Engineer: The target is the eukaryotic small ribosomal subunit protein cS23.

Target sequence: MQKFVWKVVCLENKIAICLDQQLADKTSPVTEYFFWPQSDAWDELNKLLESKPWITLSNRIFVLNILTDLINYWDEKKSFDQSDWPLLKEKFPDVVFIYIK

Starting binder: SELEEEIEEQLDIIEKQLKSVVELYEERKSKGESLSAVLYILESLISLVEELSKMGDPDNKKIKRVFKKVKDRYEEVKNQ

The two are predicted to dock like this:
Amino acid sequence: MQKFVWKVVCLENKIAICLDQQLADKTSPVTEYFFWPQSDAWDELNKLLESKPWITLSNRIFVLNILTDLINYWDEKKSFDQSDWPLLKEKFPDVVFIYIK
Amino acid sequence: SELEEEIEEQLDIIEKQLKSVVELYEERKSKGESLSAVLYILESLISLVEELSKMGDPDNKKIKRVFKKVKDRYEEVKNQ
Repeated sequence: MQKFVWKVVCLENKIAICLDQQLADKTSPVTEYFFWPQSDAWDELNKLLESKPWITLSNRIFVLNILTDLINYWDEKKSFDQSDWPLLKEKFPDVVFIYIK
Repeated sequence: SELEEEIEEQLDIIEKQLKSVVELYEERKSKGESLSAVLYILESLISLVEELSKMGDPDNKKIKRVFKKVKDRYEEVKNQ
């Protein structure tokens, strides 16, 4: 099973999110960056991933479930606060959160 | 070849990512906000194109073109 990683750039009042694929010692982009909440990222990402024949249905469902959980967390908290790191790491172990001063 | 097709696809994705980060740049520049996230994303894209360049044909014109696009934007933002 190929390893996929959501990459979330935490901005002031939005996030930039993309999916990367890990191949050997490298990561390569699978998708462009989508800005949440400005776009309907779930539907667009679902269609985009479905169009890629090397991504299995099982992998697509797996990564989209994580995206759903990220969106739900954002809708409730309006942030991925770095001070919540132990909870975020436990809840989203396969997500890379990027905090920039 | 299969490798060259994969490289071409990854370059297409990088160009889409570049378009997205340029939109972030213009938004933040117009508001006087920090450009650190823009620089981070551009540095990541430069690194990806460099890795693709090591994997592919050194004379691949698309790799050279995409690298120049990303690098020029990086330098533009860095010099703000």

Analyst: Every structure and outcome here is computed, and none has been confirmed by experiment.

Engineer: What does I41A do, in the binder's second helix?

Analyst: It is predicted to diminish binding. Alanine removes most of a hydrophobic side chain, but neither version has a reliable placement on the target, so I cannot name a lost contact.

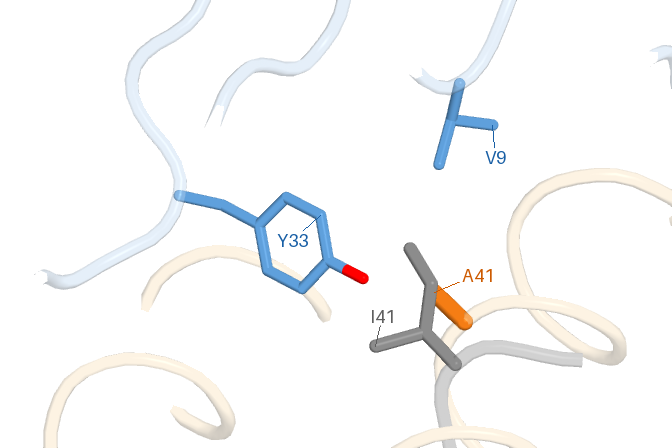
Binder swap I41A near target Val9 and Tyr33, with the old side chain gray, the new one orange and target residues blue. These views use one predicted model apiece and draw its polar contacts as dashes; the text goes by what most predictions agree on, which may be fewer bonds.

Engineer: How about E9L and R28Q in the first helix, with Y40F in the second?

Analyst: Predicted binding is essentially unchanged. The binder gives up two charges and a hydroxyl, and its position stays uncertain. The starting design remains the current lead.

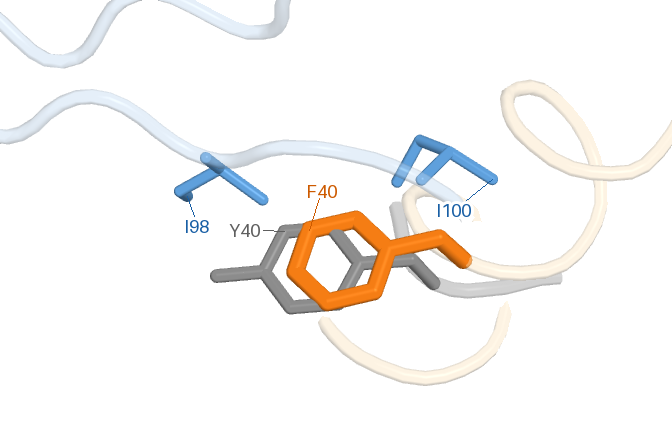
Binder swap Y40F with target Ile98 and Ile100.

Engineer: And K16I, in the first helix?

Analyst: Predicted affinity is lower. A flexible, positive side chain becomes a branched, nonpolar one, though without a dependable pose the cause is unclear.

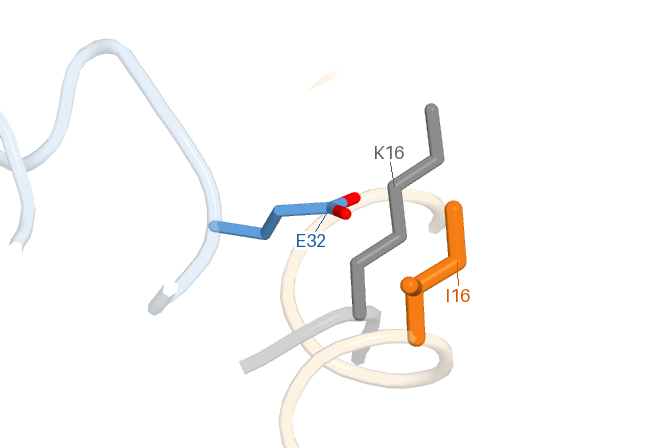
Binder swap K16I beside target Glu32.

Engineer: What if Q17E and E27Y in the first helix accompany L48I in the second?

Analyst: That candidate is inferior by the score. It relocates a negative charge, adds an aromatic ring and reshapes a hydrophobic side chain. The docking remains unresolved, and I cannot divide the blame.

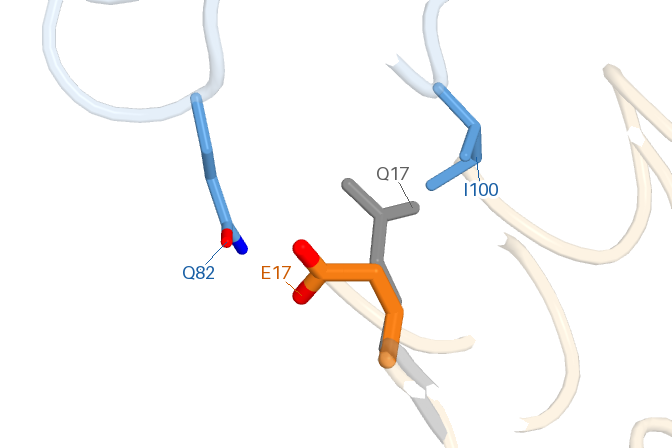
Binder swap Q17E with target Gln82 and Ile100, the old binder superimposed on the new pose.

Engineer: What about L48I alone?

Analyst: It is predicted to bind more weakly. Isoleucine matches leucine in size but branches closer to the backbone, so shape may matter here. There are no trustworthy contacts to confirm that.

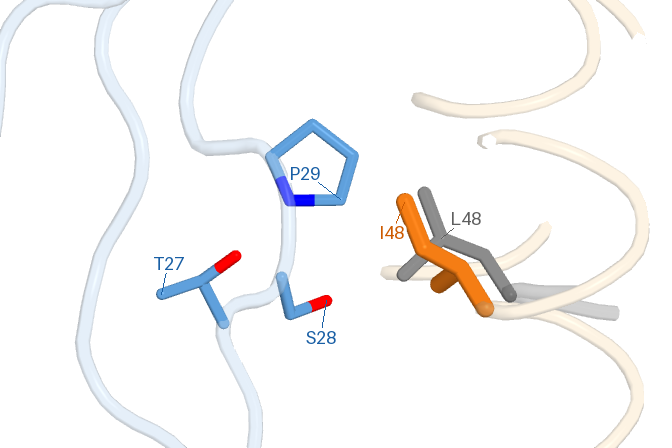
Binder swap L48I with target Thr27, Ser28 and Pro29.

Engineer: And L48T at the same position?

Analyst: Predicted affinity stays about level. Binder Thr48 does settle against target Pro29, where the leucine had no reliable placement, but this earns the swap no place in the lead. Threonine also branches near the backbone, so branching alone cannot explain the isoleucine result.

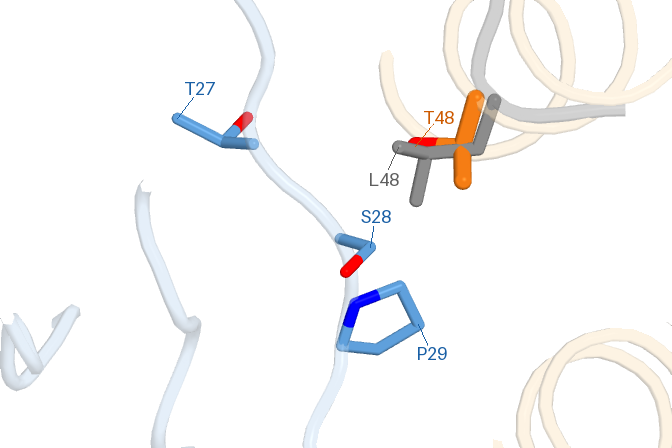
Binder swap L48T with target Thr27, Ser28 and Pro29.

Engineer: Suppose I13A, I14V and L48K go in together.

Analyst: The candidate is comparable to the current lead by the score. Two hydrophobic side chains on the first helix shrink and the second helix gains a charge. With the pose still uncertain, this says little about what those positions tolerate in a docked binder.

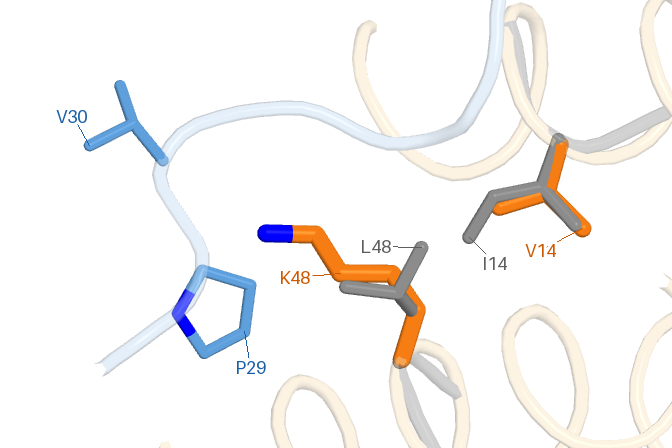
Binder swaps L48K and I14V with target Pro29 and Val30, the old binder overlaid on the new pose.

Engineer: How do I41V, L48F and E51D fare, all in the second helix?

Analyst: Predicted binding is weaker. Positions 41 and 51 shorten while 48 becomes aromatic, and no convincing interface forms to show which change matters.

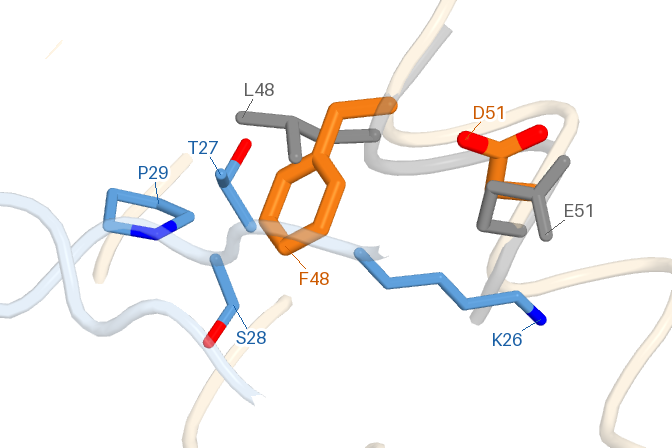
Binder swaps L48F and E51D with target Lys26, Thr27, Ser28 and Pro29.

Engineer: What happens with Q17V, midway along the first helix?

Analyst: The swap is predicted to diminish binding. Valine lacks glutamine's reach and its hydrogen-bonding amide. Either could matter, but the placement is too uncertain to say.

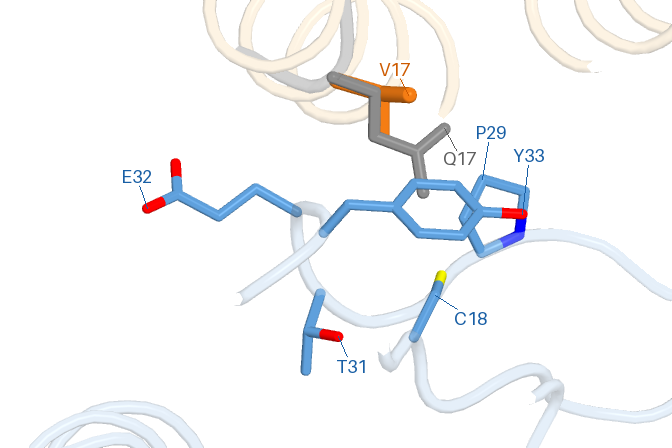
Binder swap Q17V with target Cys18, Pro29, Thr31, Glu32 and Tyr33.

Engineer: And L24W, further along that helix?

Analyst: Predicted affinity drops. Tryptophan offers more hydrophobic surface but needs more room, and it brings no defined pose that would explain the decline.

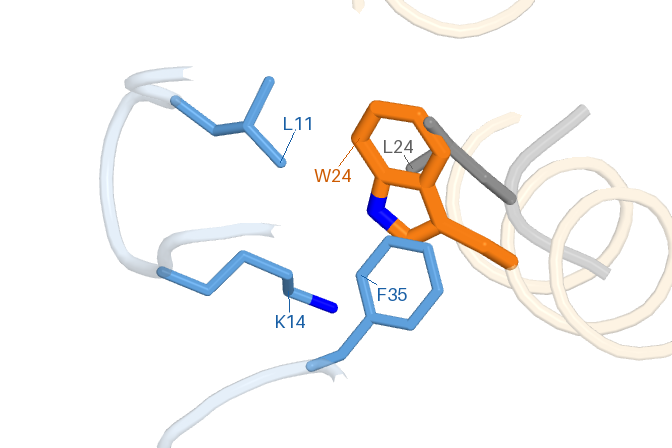
Binder swap L24W with target Leu11, Lys14 and Phe35.

Engineer: What does Q17Y give?

Analyst: It is inferior by the score, again without a reliable pose. A large ring and a small branched group have both fallen short of binder Gln17, which hints that its slender, polar side chain is useful.

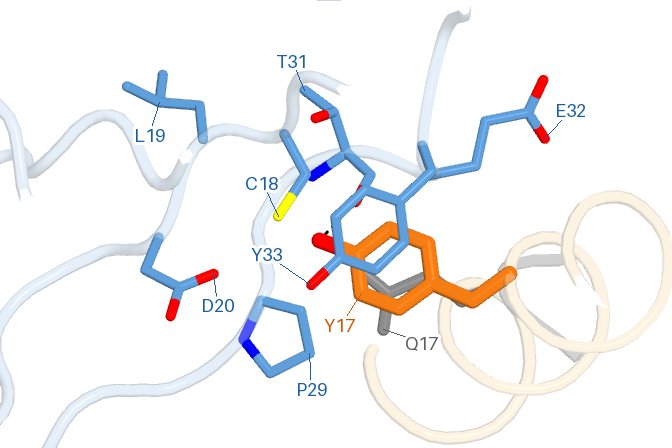
Binder swap Q17Y with nearby target residues including Thr31, Glu32 and Tyr33.

Engineer: What about E51N, in the second helix?

Analyst: Predicted binding is far stronger, and this becomes the current lead. The binder now adopts a defined pose, with its first helix along target Pro29 to Tyr33. Yet binder Asn51 makes no consistent contact with the target, so its contacts do not explain the gain. Removing the charge or shortening the side chain may help indirectly.

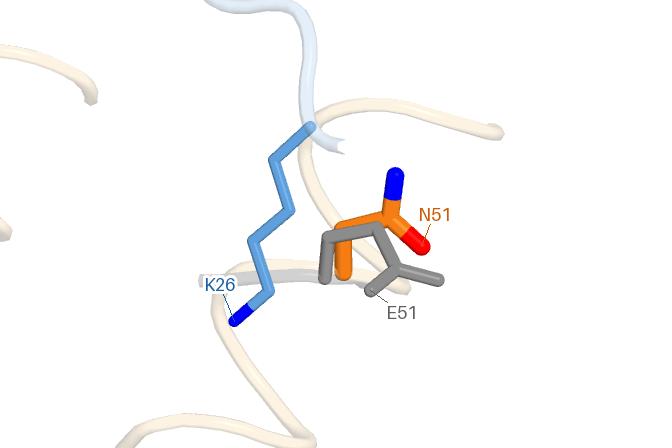
Binder swap E51N near target Lys26.

Engineer: On that lead, what do E9Q, L24Q and E27Q do?

Analyst: They are predicted to diminish binding sharply. Binder Glu9 forms a salt bridge with target Lys52 and rests against Trp54, binder Glu27 pairs with target Lys14, and binder Leu24 lies against target Leu11 and Phe35. With the glutamines, the defined pose disappears. Neutral amides cannot form salt bridges and suit a hydrophobic patch poorly, so any of the three swaps could contribute.

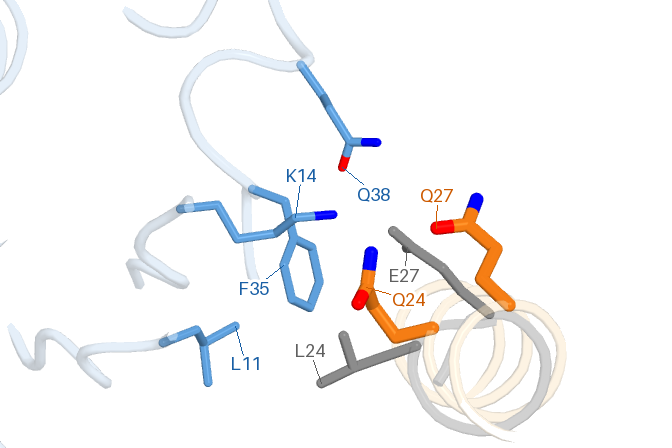
Binder swaps L24Q and E27Q with target Leu11, Lys14, Phe35 and Gln38.

Engineer: How about Q10S and I13M in the first helix, plus K54E in the second?

Analyst: That candidate is predicted to bind more tightly, and all three swaps carry forward. Binder Gln10 hydrogen-bonds to the backbone of target Pro29, whereas the smaller serine simply nestles against that residue. Binder Met13 keeps the isoleucine's contacts with target Pro29, Val30 and Thr31, and its flexibility may fit this loop better. Neither lysine nor glutamate at binder position 54 touches the target consistently.

Elsewhere, binder Ile14 picks up target Pro29, and binder Ser36 and Ala37 meet target Tyr99. Binder Leu24 leaves target Phe35, binder Tyr40 leaves target Ile100, and binder Ser36 loses its hydrogen bond to the backbone of target Lys101. No single swap can take the credit.

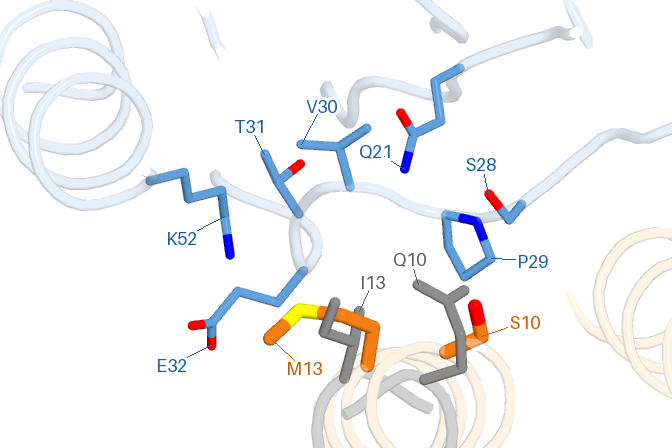
Binder swaps I13M and Q10S with target residues including Ser28, Pro29, Val30 and Thr31.

Engineer: What comes of I14Y, Q17A and L24A together?

Analyst: Predicted affinity is much lower. In the current lead, binder Ile14 touches target Pro29 and binder Leu24 touches target Leu11. Binder Gln17 hydrogen-bonds to the backbone of target Thr31 while lying against Glu32 and Tyr33. After the swaps, the binder has no reliable placement. The alanines probably leave gaps and the tyrosine may crowd the proline, but their effects cannot be separated.

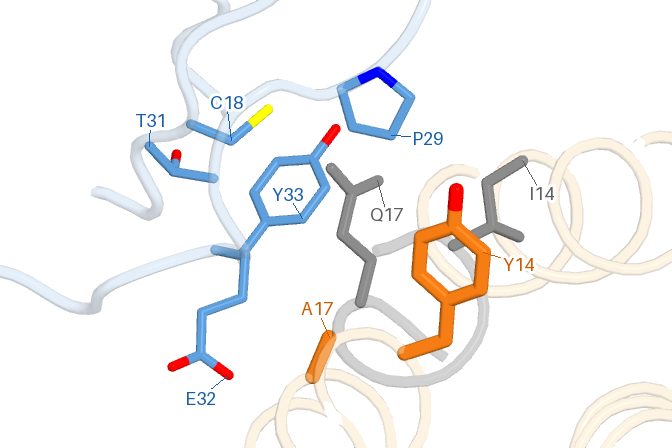
Binder swaps Q17A and I14Y with target Cys18, Pro29, Thr31, Glu32 and Tyr33.

Engineer: And Q17S by itself?

Analyst: Predicted binding is far weaker. Binder Ser17 still touches target Tyr33 and hydrogen-bonds to its backbone, but the Thr31 bond and the Glu32 contact are gone. New hydrogen bonds from binder Ser44 to target Lys7 and Tyr33 do not compensate. Together with the valine and tyrosine results, this suggests the site needs glutamine's particular length and amide, and that simply adding hydrogen bonds is not enough.

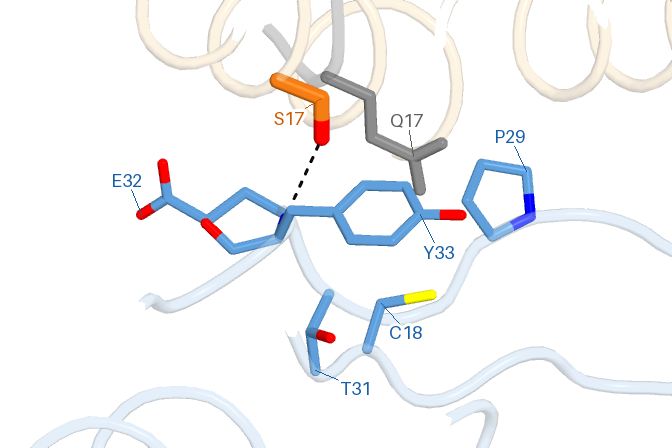
Binder swap Q17S with target Cys18, Pro29, Thr31, Glu32 and Tyr33.

Engineer: What about E6Q and S20N in the first helix, with L48Y in the second?

Analyst: The set is predicted to boost binding and becomes the current lead. Binder Gln6 lies against target Leu23 and Trp54, where the glutamate had no lasting contact. Binder Ser20 only grazes target Tyr33 and Phe35, but the longer asparagine packs against Tyr33 and hydrogen-bonds to its backbone and to Glu32.

Binder Tyr48 keeps the leucine's contacts with target Thr27 and Pro29, extends to Ser28 and Asp20, and hydrogen-bonds to Lys7 and Asp20. A ring tipped with a hydroxyl plausibly suits a site with a loop on one side and charged groups beyond it, although the gain belongs to the trio.

Meanwhile, binder Leu3, Ala37 and Tyr40 gain contacts with target Leu23, Ile100 and Val9, respectively. Binder Ser10, Leu24 and Ser36 lose their packing against target Pro29, Leu11 and Tyr99.

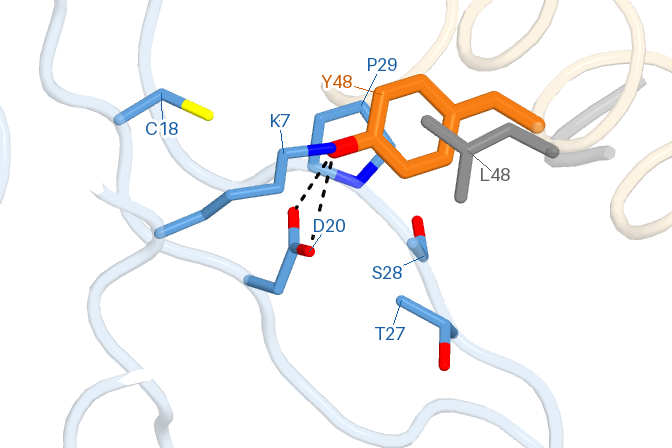
Binder swap L48Y with target Lys7, Cys18, Asp20, Thr27, Ser28 and Pro29.

Engineer: What does K16R do?

Analyst: Predicted affinity hardly moves, so the lead keeps its lysine. Both side chains rest against target Glu32, and arginine adds a salt bridge to it. Competition from water may leave such a pair worth little.

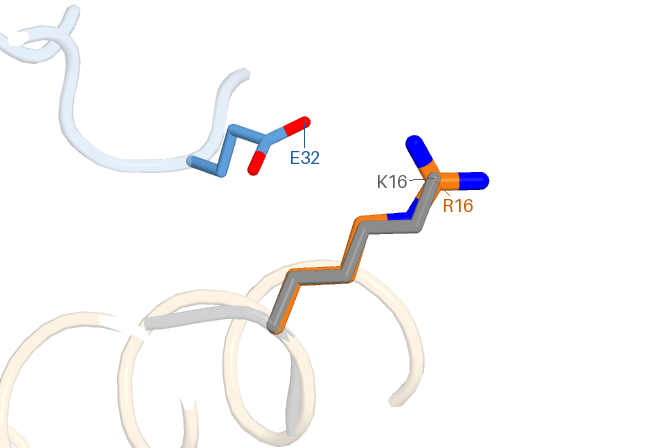
Binder swap K16R beside target Glu32.

Engineer: And E2A, at the start of the first helix?

Analyst: It is about equal by the score and is not carried forward. Binder Glu2 only brushes target Trp54 and alanine makes no regular contact, so there appears to be little to lose.

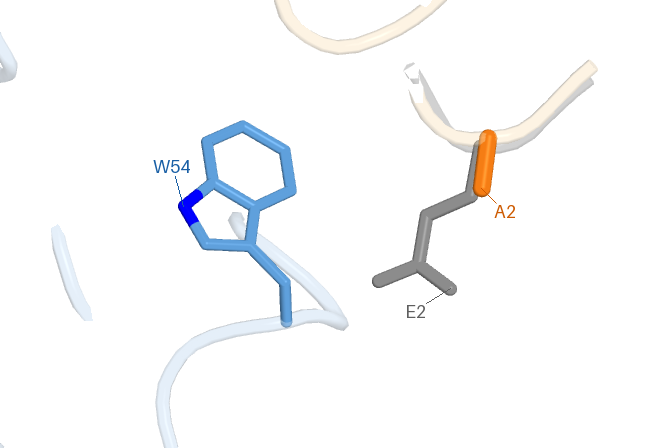
Binder swap E2A near target Trp54.

Engineer: Which design comes out best overall?

Analyst: The one carrying E6Q, Q10S, I13M, S20N, L48Y, E51N and K54E. Its predicted binding is far stronger than the starting design's, and its modelled interface is confident.

Final binder: SELEEQIEESLDMIEKQLKNVVELYEERKSKGESLSAVLYILESLISYVENLSEMGDPDNKKIKRVFKKVKDRYEEVKNQ

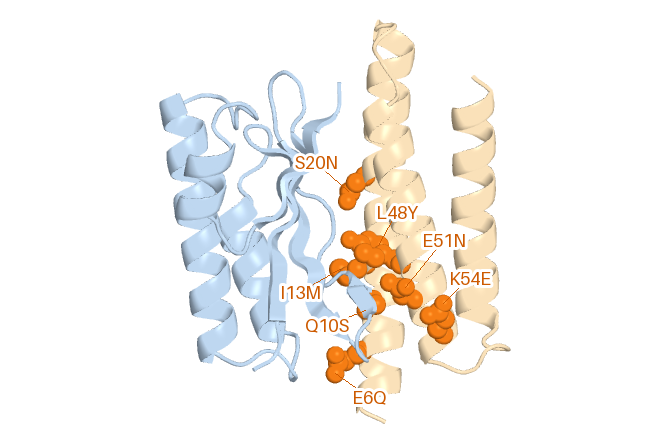
The final complex, with the target pale blue, the binder pale orange and side chains that differ from the start as orange spheres.

Engineer: So what does this target want from a binder?

Analyst: The predictions favor close coverage of target Thr27 to Tyr33. Hydrophobic binder Met13 and Ile14 sit against target Pro29, while small, polar binder Ser10 hydrogen-bonds to target Ser28. Amides at binder positions 17 and 20 reach the target backbone at Thr31 and Tyr33, with Gln17 the best supported by single swaps. Binder Tyr48 combines packing on this stretch with hydrogen bonds to target Lys7 and Asp20.

At binder position 51, they favor neutral asparagine over glutamate. In the final model it touches target Lys26 and hydrogen-bonds to the backbone of Thr27.

Around that center, binder Leu3 and Met55 cover target Leu23, binder Tyr40 covers target Val9, Ile98 and Ile100, and binder Ile41 meets target Tyr33. Complementary charges pair binder Glu9, Glu27, Arg28 and Glu54 with target Lys52, Lys14, Glu12 and Lys26, respectively, though no single swap isolates their worth.

The predictions argue against shrinking Gln17 or making it aromatic, and against neutralizing Glu9 and Glu27 while making Leu24 polar. They also disfavor alanine at binder position 41, tryptophan at 24 and isoleucine at 16 or 48, although that evidence comes from designs without a reliable pose.